# Nanobody mutations at the interface with a Prunus TF-B3 domain-containing protein

The target was a TF-B3 domain-containing protein from Prunus, possibly a single domain of it.

Target sequence: MWRVPANPSPFRNVWEIRKTLTTSDVGQNVSRTSSRLLLNTHMVKKSLLPYWSSRLINRVESQEGAAVTIYDCNTSSQHHLTFKYWKSSRTYVLIKKWNREFVRRRQLKAGDEIGFFWDVHRLMLMFSVLGRAGHQLPSFA

Starting nanobody, numbered sequentially rather than by an antibody scheme: QVQLVETGGGLVQPGGSLRLSCTASGFTSGGFVLTWYRQAPGKQRELVAVINTARGITNYTDSVRGRFTISRDNTKNMVYLQMNSLKPEDTAVYYCNVNQSDSWGQGTQVTVSS

Predicted starting complex, target first:
């Protein structure tokens, strides 16, 4: 069996938004709190907002948030979530279906690293798992 | 189903150049992440270069920075690795991988020798 090596620093740089998942990001049961992913505000402002129209930015900042498509690069599948700015905490979040569509489907755990970037051609977030907690590099045979 | 084909390897003298190609049949249009790896005899595969094709963002391992250039032909499902100022240390089998998939080609041999 052949496995991709762990994602070193140069590889991580092309995934402009990165996060090491917390226990809150991967909650065990379906709940309002466990169905959301907090994203680093600086990374979002640097790597997403410059490529978004004013209309999309306004929707993200609205009470309802904006519908977004997330493409899982590892599984070649599309998923539809809501991207929203939380004014009170000044943070960006992915909500609605985060647990079902990602945590459960991909068996994500606290300590796993994930990444996103914006695809300006397809107008969607590209997603990948960049590393699993405790994962070691495979030996090549 | 994704199939990867690496081409462009060969024997070259130190200081020479080669251009490797990675063709990924079965992948469609849009952005993807493509990574070149290499494996020298008796060593583990190592990262060489990566491209985020949606943004044109590239990165390189330090030993090849400034000598290698990764690029994409937007009209084809082809990604290139232009290798200049080649050194004997660059001798390896080179592999490409798309989106960290489990799919691998046979690789292409690069040999840098006098």
């Amino acid at each position: 069996m052949w496995r991709v090596p762990a994602n070193p620093s140069p590889f991580r740089n092309v995934w402009e938004i990165r996060k090491t998942l917390t226990t809150s990001d991967v909650g065990q049961n379906v709940s309002r709190t466990s169905s959301r992913l907090l994203l680093n505000t600086h990374m979002v402002k640097k790597s997403l907002l410059p490529y978004w129209s004013s209309r999309l930015i306004n929707r993200v900042e609205s009470q309802e948030g904006a519908a977004v498509t997330i493409y899982d690069c590892n599984t070649s599948s599309q998923h539809h979530l809501t991207f929203k700015y939380w004014k009170s905490s000044r943070t960006y979040v992915l909500i609605k279906k985060w647990n079902r569509e990602f945590v459960r489907r991909r068996q994500l755990k606290a300590g796993d690293e994930i990444g996103f970037f914006w695809d300006v051609h397809r107008l969607m977030l590209m997603f990948s798992v960049l590393g699993r907690a405790g994962h070691q590099l495979p030996s090549f045979a | 189903q994704v199939q990867l084909v690496e081409t462009g390897g060969g024997l070259v003298q130190p200081g020479g150049s080669l251009r490797l190609s990675c063709t990924a049949s079965g992948f469609t249009s849009g952005g993807f992440v493509l990574t070149w790896y290499r494996q020298a005899p008796g060593k583990q595969r190592e990262l060489v270069a990566v491209i985020n094709t949606a943004r044109g963002i590239t990165n390189y391992t330090d030993s090849v920075r400034g000598r290698f250039t990764i690029s994409r032909d937007n009209t084809k499902n082809m990604v290139y690795l232009q290798m200049n100022s080649l050194k004997p240390e660059d001798t390896a089998v080179y592999y490409c991988n798309v989106n960290q998939s489990d799919s691998w080609g046979q690789g292409t041999q690069v040999t840098v020798s006098s």

All structures and binding effects reported here were computed, not measured.

## CDR1 and neighbouring loops

Round 1 introduced Val33→Leu/Asn97→Ser into the nanobody. Val33 in CDR1 rested against target Trp15 and Phe117, while Asn97 in CDR3 had no consistent partner. With these mutations, the nanobody was predicted to bind less strongly, and the starting design remained the current lead. The variant could not be placed reliably, but leucine may have been too long for the space beside the aromatic rings.

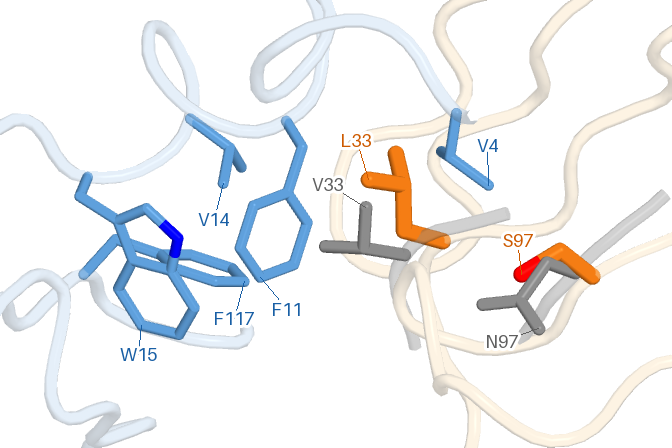
Val33→Leu/Asn97→Ser near target Phe11, Trp15 and Phe117, with old side chains gray, new ones orange and target residues blue. In every panel, a dashed line is a polar contact in that particular model; the text goes by what most predictions agree on, which may be fewer bonds.

Round 2 tested Gly30→Ile/Arg55→Lys. Gly30 grazed target Asp119 and Arg122. Arg55 in CDR2 lay against target Glu16 and Tyr51, forming a salt bridge with the former and a hydrogen bond to the target's Trp118 backbone. Predicted binding was impaired, and the new contacts were uncertain. Lysine keeps the charge, so the loss may reflect the missing guanidinium group, the bulk at position 30, or both.

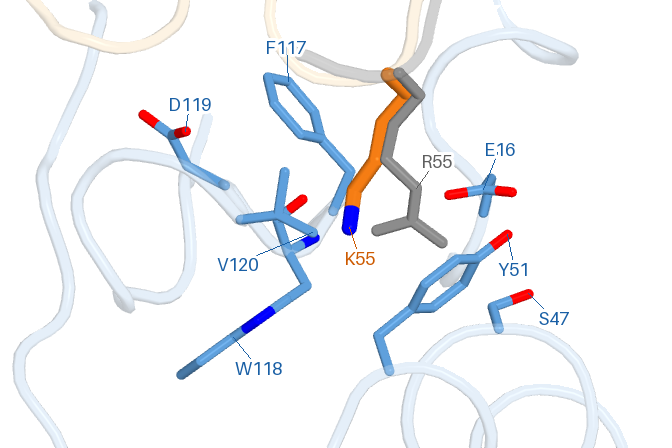
Arg55→Lys overlaid on the earlier pose, near target Glu16, Tyr51 and Trp118.

In round 3, Gly31→Thr/Ser101→Val replaced a glycine whose backbone hydrogen-bonded to target Asp119 and Arg122, and a serine without lasting contacts. The computed effect on binding was unfavorable. No dependable pose emerged, although a β-branched residue could plausibly distort the backbone that made those bonds.

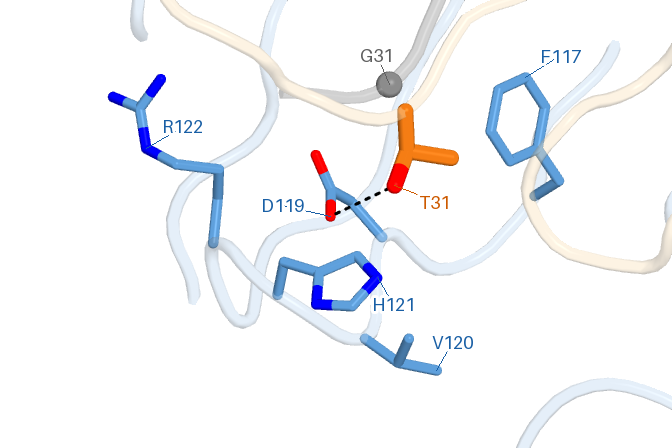
Gly31→Thr beside target Asp119, His121 and Arg122.

Round 4, Gly30→Ala/Gly31→Asp, changed both glycines facing target Asp119 and Arg122. The resulting nanobody was expected to bind far less strongly. Its placement was unresolved, but the loop may have lost conformations that glycine permits, and the new carboxylate may have repelled target Asp119.

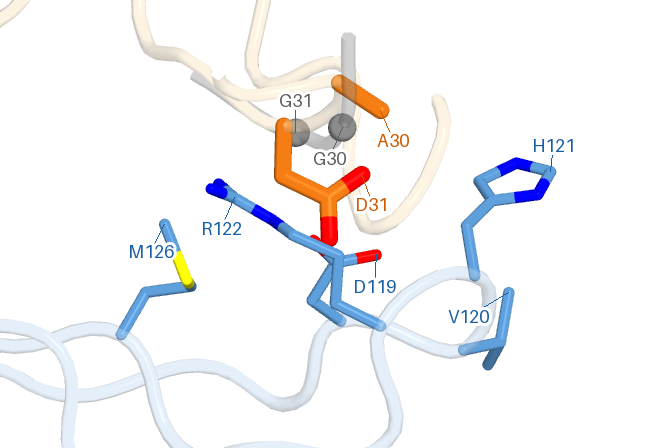
Gly30→Ala/Gly31→Asp superposed on the earlier pose, near target Asp119 and Arg122.

## CDR2 and the target surface around Val14, Glu16 and Phe117

Round 5 combined Arg55→Trp/Asn99→Ser, altering the salt-bridge partner of target Glu16 and a CDR3 residue that touched target Cys73. In modelled binding, the variant was severely impaired. Its contacts could not be assigned. Tryptophan offers a broad surface but no positive charge, making the lost ion pair a likely contributor.

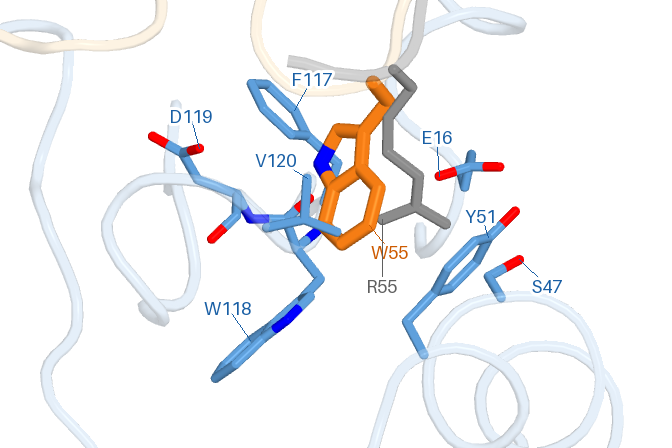
Arg55→Trp overlaid on the earlier pose, near target Glu16 and Tyr51.

Round 6 examined Asn52→Ile/Gln100→Gly. Asn52 sat against target Val14 and Phe117 and hydrogen-bonded to the Val14 backbone, whereas Gln100 only brushed target residues including Trp15 and Ser128. The prediction was strongly unfavorable, with no settled binding mode. Isoleucine suits hydrophobic neighbours, but its side chain cannot supply that hydrogen bond, which may have mattered more.

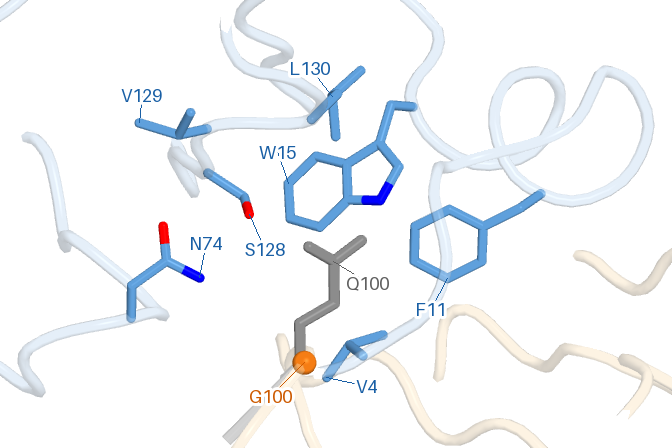
Gln100→Gly set on the earlier pose, near target Trp15, Asn74 and Ser128.

In round 7, Asn52→Asp/Ser101→Asn changed the same partner of target Val14, together with the unengaged CDR3 serine. So mutated, the nanobody was predicted to bind much more weakly, and its orientation was unclear. Aspartate has nearly the shape of asparagine but lacks its donor group, and its charge would probably be costly beside nonpolar side chains.

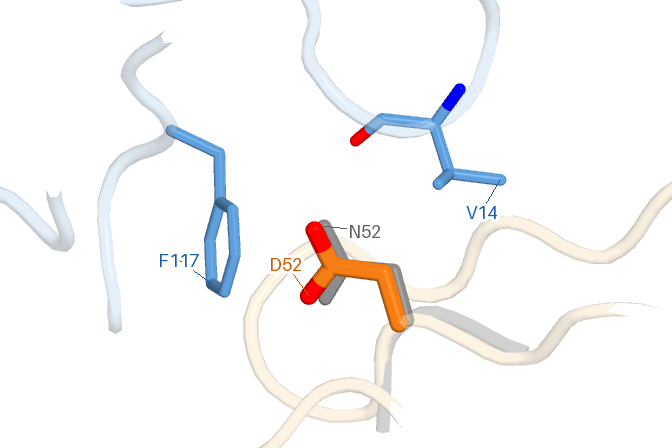
Asn52→Asp superposed on the earlier pose, beside target Val14 and Phe117.

Round 8 applied Arg55→Ile/Asp102→Ile. The arginine engaged target Glu16 and Tyr51, while Asp102 in CDR3 made no persistent contact. Computed binding was greatly impaired. No trustworthy geometry was obtained, but a short hydrocarbon side chain presumably replaced neither the reach nor the charge of arginine.

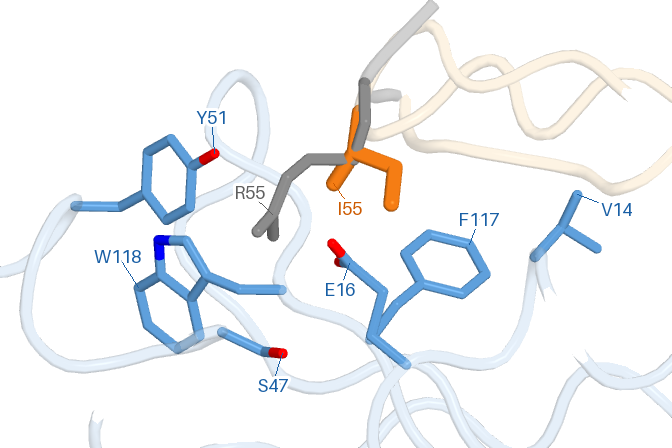
Arg55→Ile overlaid on the earlier pose, near target Glu16, Tyr51 and Trp118.

Round 9, Gly31→Leu/Arg55→Ser, altered both the CDR1 link to target Asp119 and Arg122 and the CDR2 salt bridge to target Glu16. The modelled effect was highly unfavorable, and the interface was poorly defined. Two polar attachments were probably disturbed at once, though their contributions could not be separated.

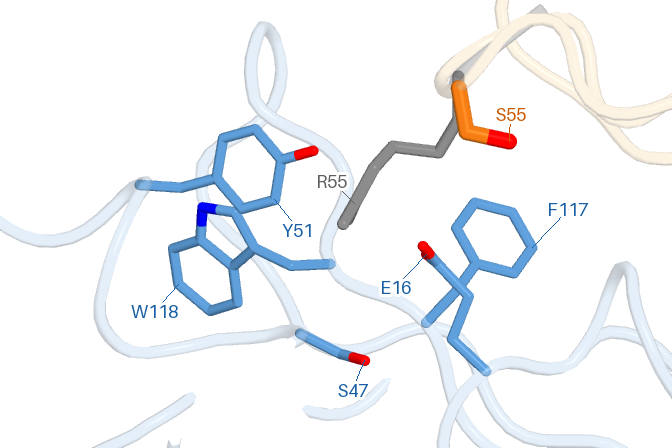
Arg55→Ser near target Glu16, Ser47 and Tyr51.

## The target's Pro10–Val14 segment and its surroundings

Round 10 introduced Thr35→Trp/Asn59→Val. Thr35 contacted target Phe11, and Asn59 hydrogen-bonded to the backbone of target Pro10, both in a helical stretch. The nanobody carrying this pair was expected to bind less strongly. Its contacts were indeterminate, but tryptophan may have crowded target Phe11, and valine lacks a side-chain donor.

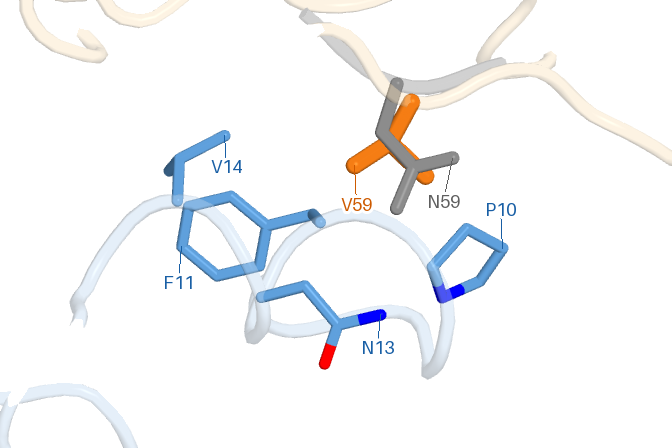
Asn59→Val beside target Pro10, Phe11, Asn13 and Val14.

In round 11, Asn59→Phe/Gln100→His placed rings at the position bonded to target Pro10 and at one skimming target Trp15 and Asn74. Predicted binding was sharply impaired, without a credible pose. Phenylalanine may have been too bulky and nonpolar for the edge of the helix, although histidine could also have contributed.

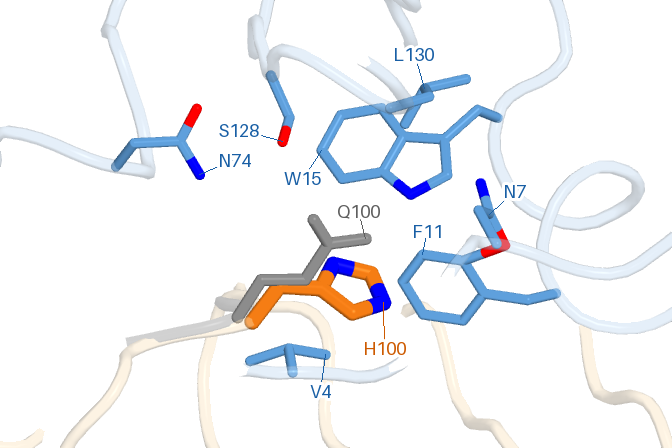
Gln100→His set on the earlier pose, near target Phe11, Trp15 and Asn74.

Round 12 tested Gly31→Ile/Gln100→Leu, replacing the glycine bonded to target Asp119 and Arg122 and the same loosely engaged glutamine. The computed verdict was strongly unfavorable. Although the new arrangement was uncertain, the result fitted the threonine, aspartate and leucine variants in suggesting that position 31 tolerated side chains poorly.

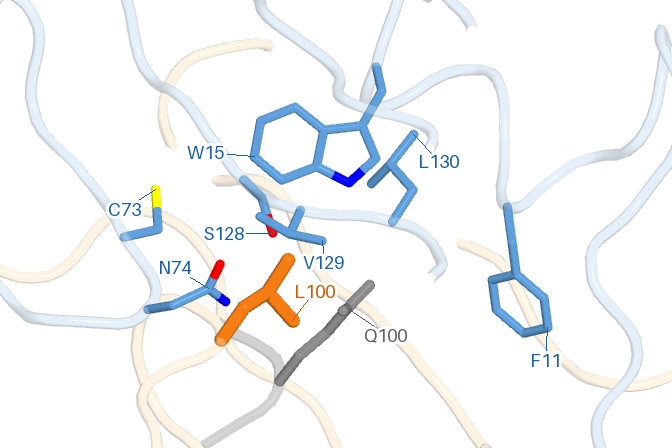
Gln100→Leu among target Trp15, Asn74, Ser128 and Leu130.

Round 13 made Asn52→Glu/Ala54→Leu. Both original residues leaned on target Phe117, and Asn52 also bonded to the target's Val14 backbone. Thus changed, the nanobody was predicted to bind more weakly and could not be positioned with confidence. Glutamate, like isoleucine and aspartate, lacks a side-chain donor, a possible common cause, and leucine may have overfilled the alanine site.

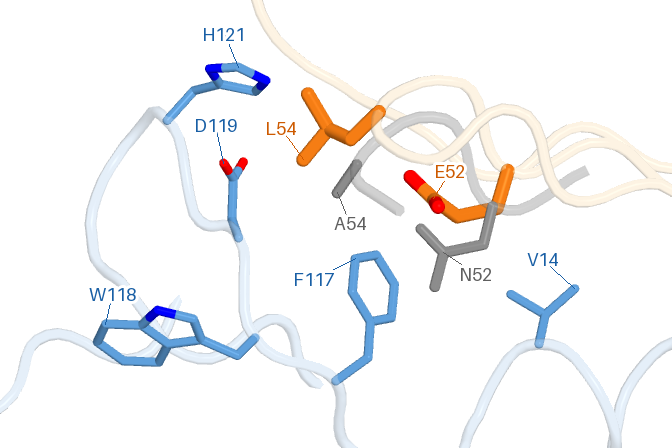
Asn52→Glu/Ala54→Leu beside target Val14 and Phe117.

## The interface rim and the CDR2 contacts

Round 14 examined Ser29→Gly/Asp102→Met. Ser29 made only glancing contact with target Arg122, and Asp102 had no stable partner. Predicted binding was improved, and the variant became the current lead. Gly29 still only grazed target Arg122 and Met102 found no consistent partner, so the contacts at these positions did not explain the gain.

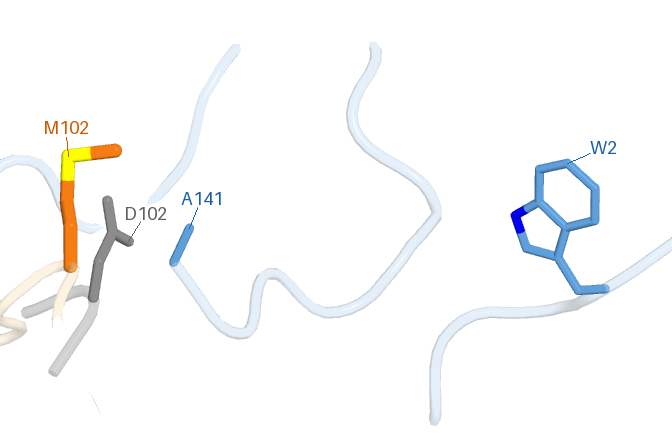
Asp102→Met with target Trp2 and Ala141.

Round 15 added Arg55→Tyr/Asn59→Met. In the current lead, Arg55 still engaged target Glu16 and Tyr51 but hydrogen-bonded to the target's Ser47 backbone, while Asn59 rested on target Pro10. The modelled effect was very unfavorable, leaving no reliable pose. Tyrosine can donate a hydrogen bond but cannot form the salt bridge, which again pointed to a need for arginine.

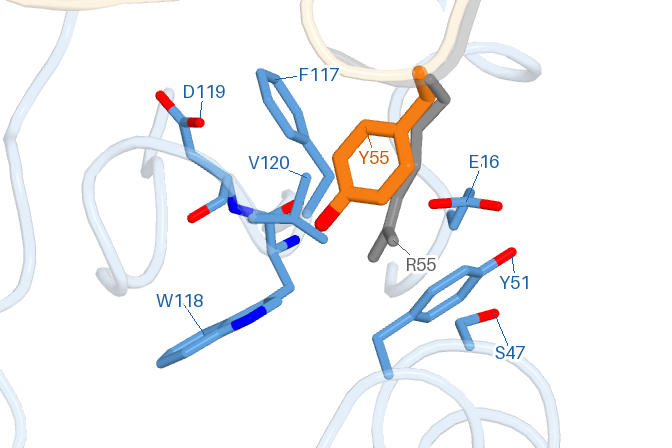
Arg55→Tyr overlaid on the earlier pose, near target Glu16, Ser47 and Tyr51.

In round 16, Asn52→Ile/Ala54→Ser changed the CDR2 pair lying against target Phe117, including the residue bonded to target Val14. The mutant was expected to bind far less strongly than the current lead. Its contacts were unresolved, but loss of the asparagine's hydrogen bond was again plausible, and serine may have suited the aromatic surface less well than alanine.

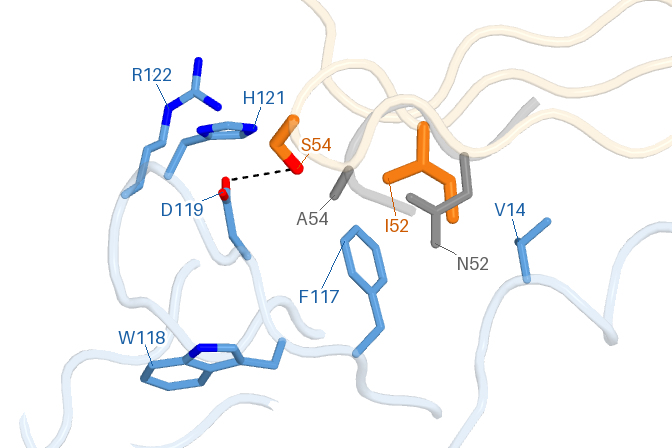
Asn52→Ile/Ala54→Ser near target Val14, Phe117 and Asp119.

Round 17 introduced Asn59→Ser/Ser101→Lys. Asn59 touched target Pro10, while Ser101 had no regular contact. Computed binding was improved, and both mutations joined the current lead. Ser59 stayed against target Pro10 and hydrogen-bonded to target Asn13, and Lys101 formed hydrogen bonds to target Ser76 and the target's Cys73 backbone.

Elsewhere, nanobody Val50 gained contact with target Pro10, while hydrogen bonds from nanobody Arg55 and Gln100 to target Ser47 and Ser128, respectively, were lost. The compact serine may have fitted closer to the helix, and the long lysine probably reached polar groups that shorter residues could not. Neither mutation was tested alone, so neither could be credited separately.

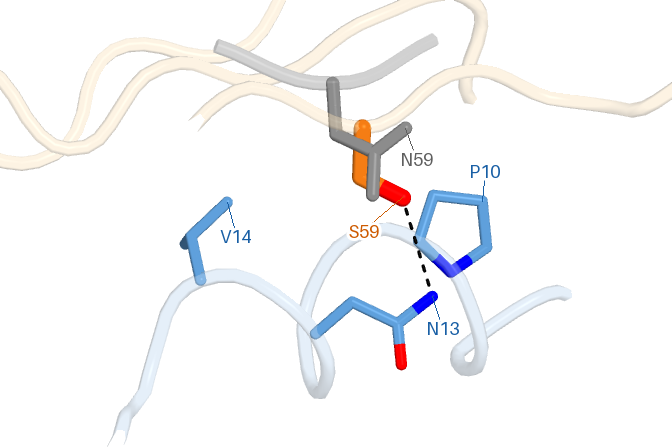
Asn59→Ser beside target Pro10, Asn13 and Val14.

Round 18 applied Arg55→Met/Thr58→Val. Arg55 now hydrogen-bonded to target Tyr51 as well as pairing with target Glu16, and Thr58 scarcely reached target Val14. The predicted effect was strongly unfavorable, and the current lead was kept. No clear pose emerged. Methionine is long and flexible, suggesting that length without arginine's polar head was insufficient.

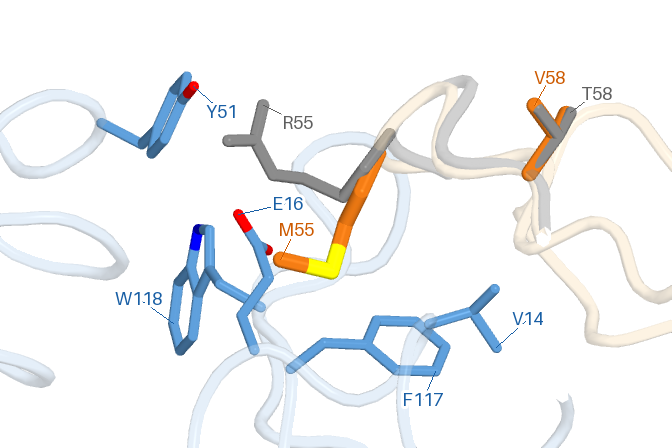
Arg55→Met/Thr58→Val superposed on the earlier pose, near target Val14, Glu16 and Tyr51.

## The interface as a whole

The best design carried Ser29→Gly/Asn59→Ser/Ser101→Lys/Asp102→Met. It was predicted to bind far better than the starting nanobody, with moderate confidence in the modelled interface.

Final sequence: QVQLVETGGGLVQPGGSLRLSCTASGFTGGGFVLTWYRQAPGKQRELVAVINTARGITSYTDSVRGRFTISRDNTKNMVYLQMNSLKPEDTAVYYCNVNQKMSWGQGTQVTVSS

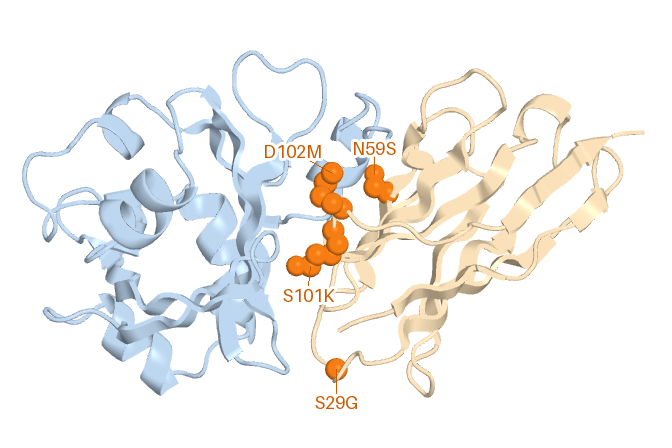
The final complex, with the target pale blue, the nanobody pale orange and side chains that differ from the start as orange spheres.

The predictions favored a binder that covered the target's hydrophobic Pro10, Phe11, Val14, Trp15 and Phe117 with aliphatic side chains, supplied by nanobody Val33, Leu47, Val50, Ala54 and Ile57. Around this patch they favored glycine at 31 for backbone bonds to target Asp119 and Arg122, asparagine at 52 for the target's Val14 backbone, and arginine at 55 for target Glu16 and Tyr51. A small hydroxyl side chain at 59 together with a long hydrogen-bond donor at 101 extended the polar contacts, while Gly29 with Met102 helped for no evident structural reason.

The predictions argued against replacing nanobody Gly31, Asn52 or Arg55, even with similar residues, and against larger side chains at 33, 35 or 54 and hydrophobic ones at 59. Because every round changed two residues, these preferences for individual positions remain inferences.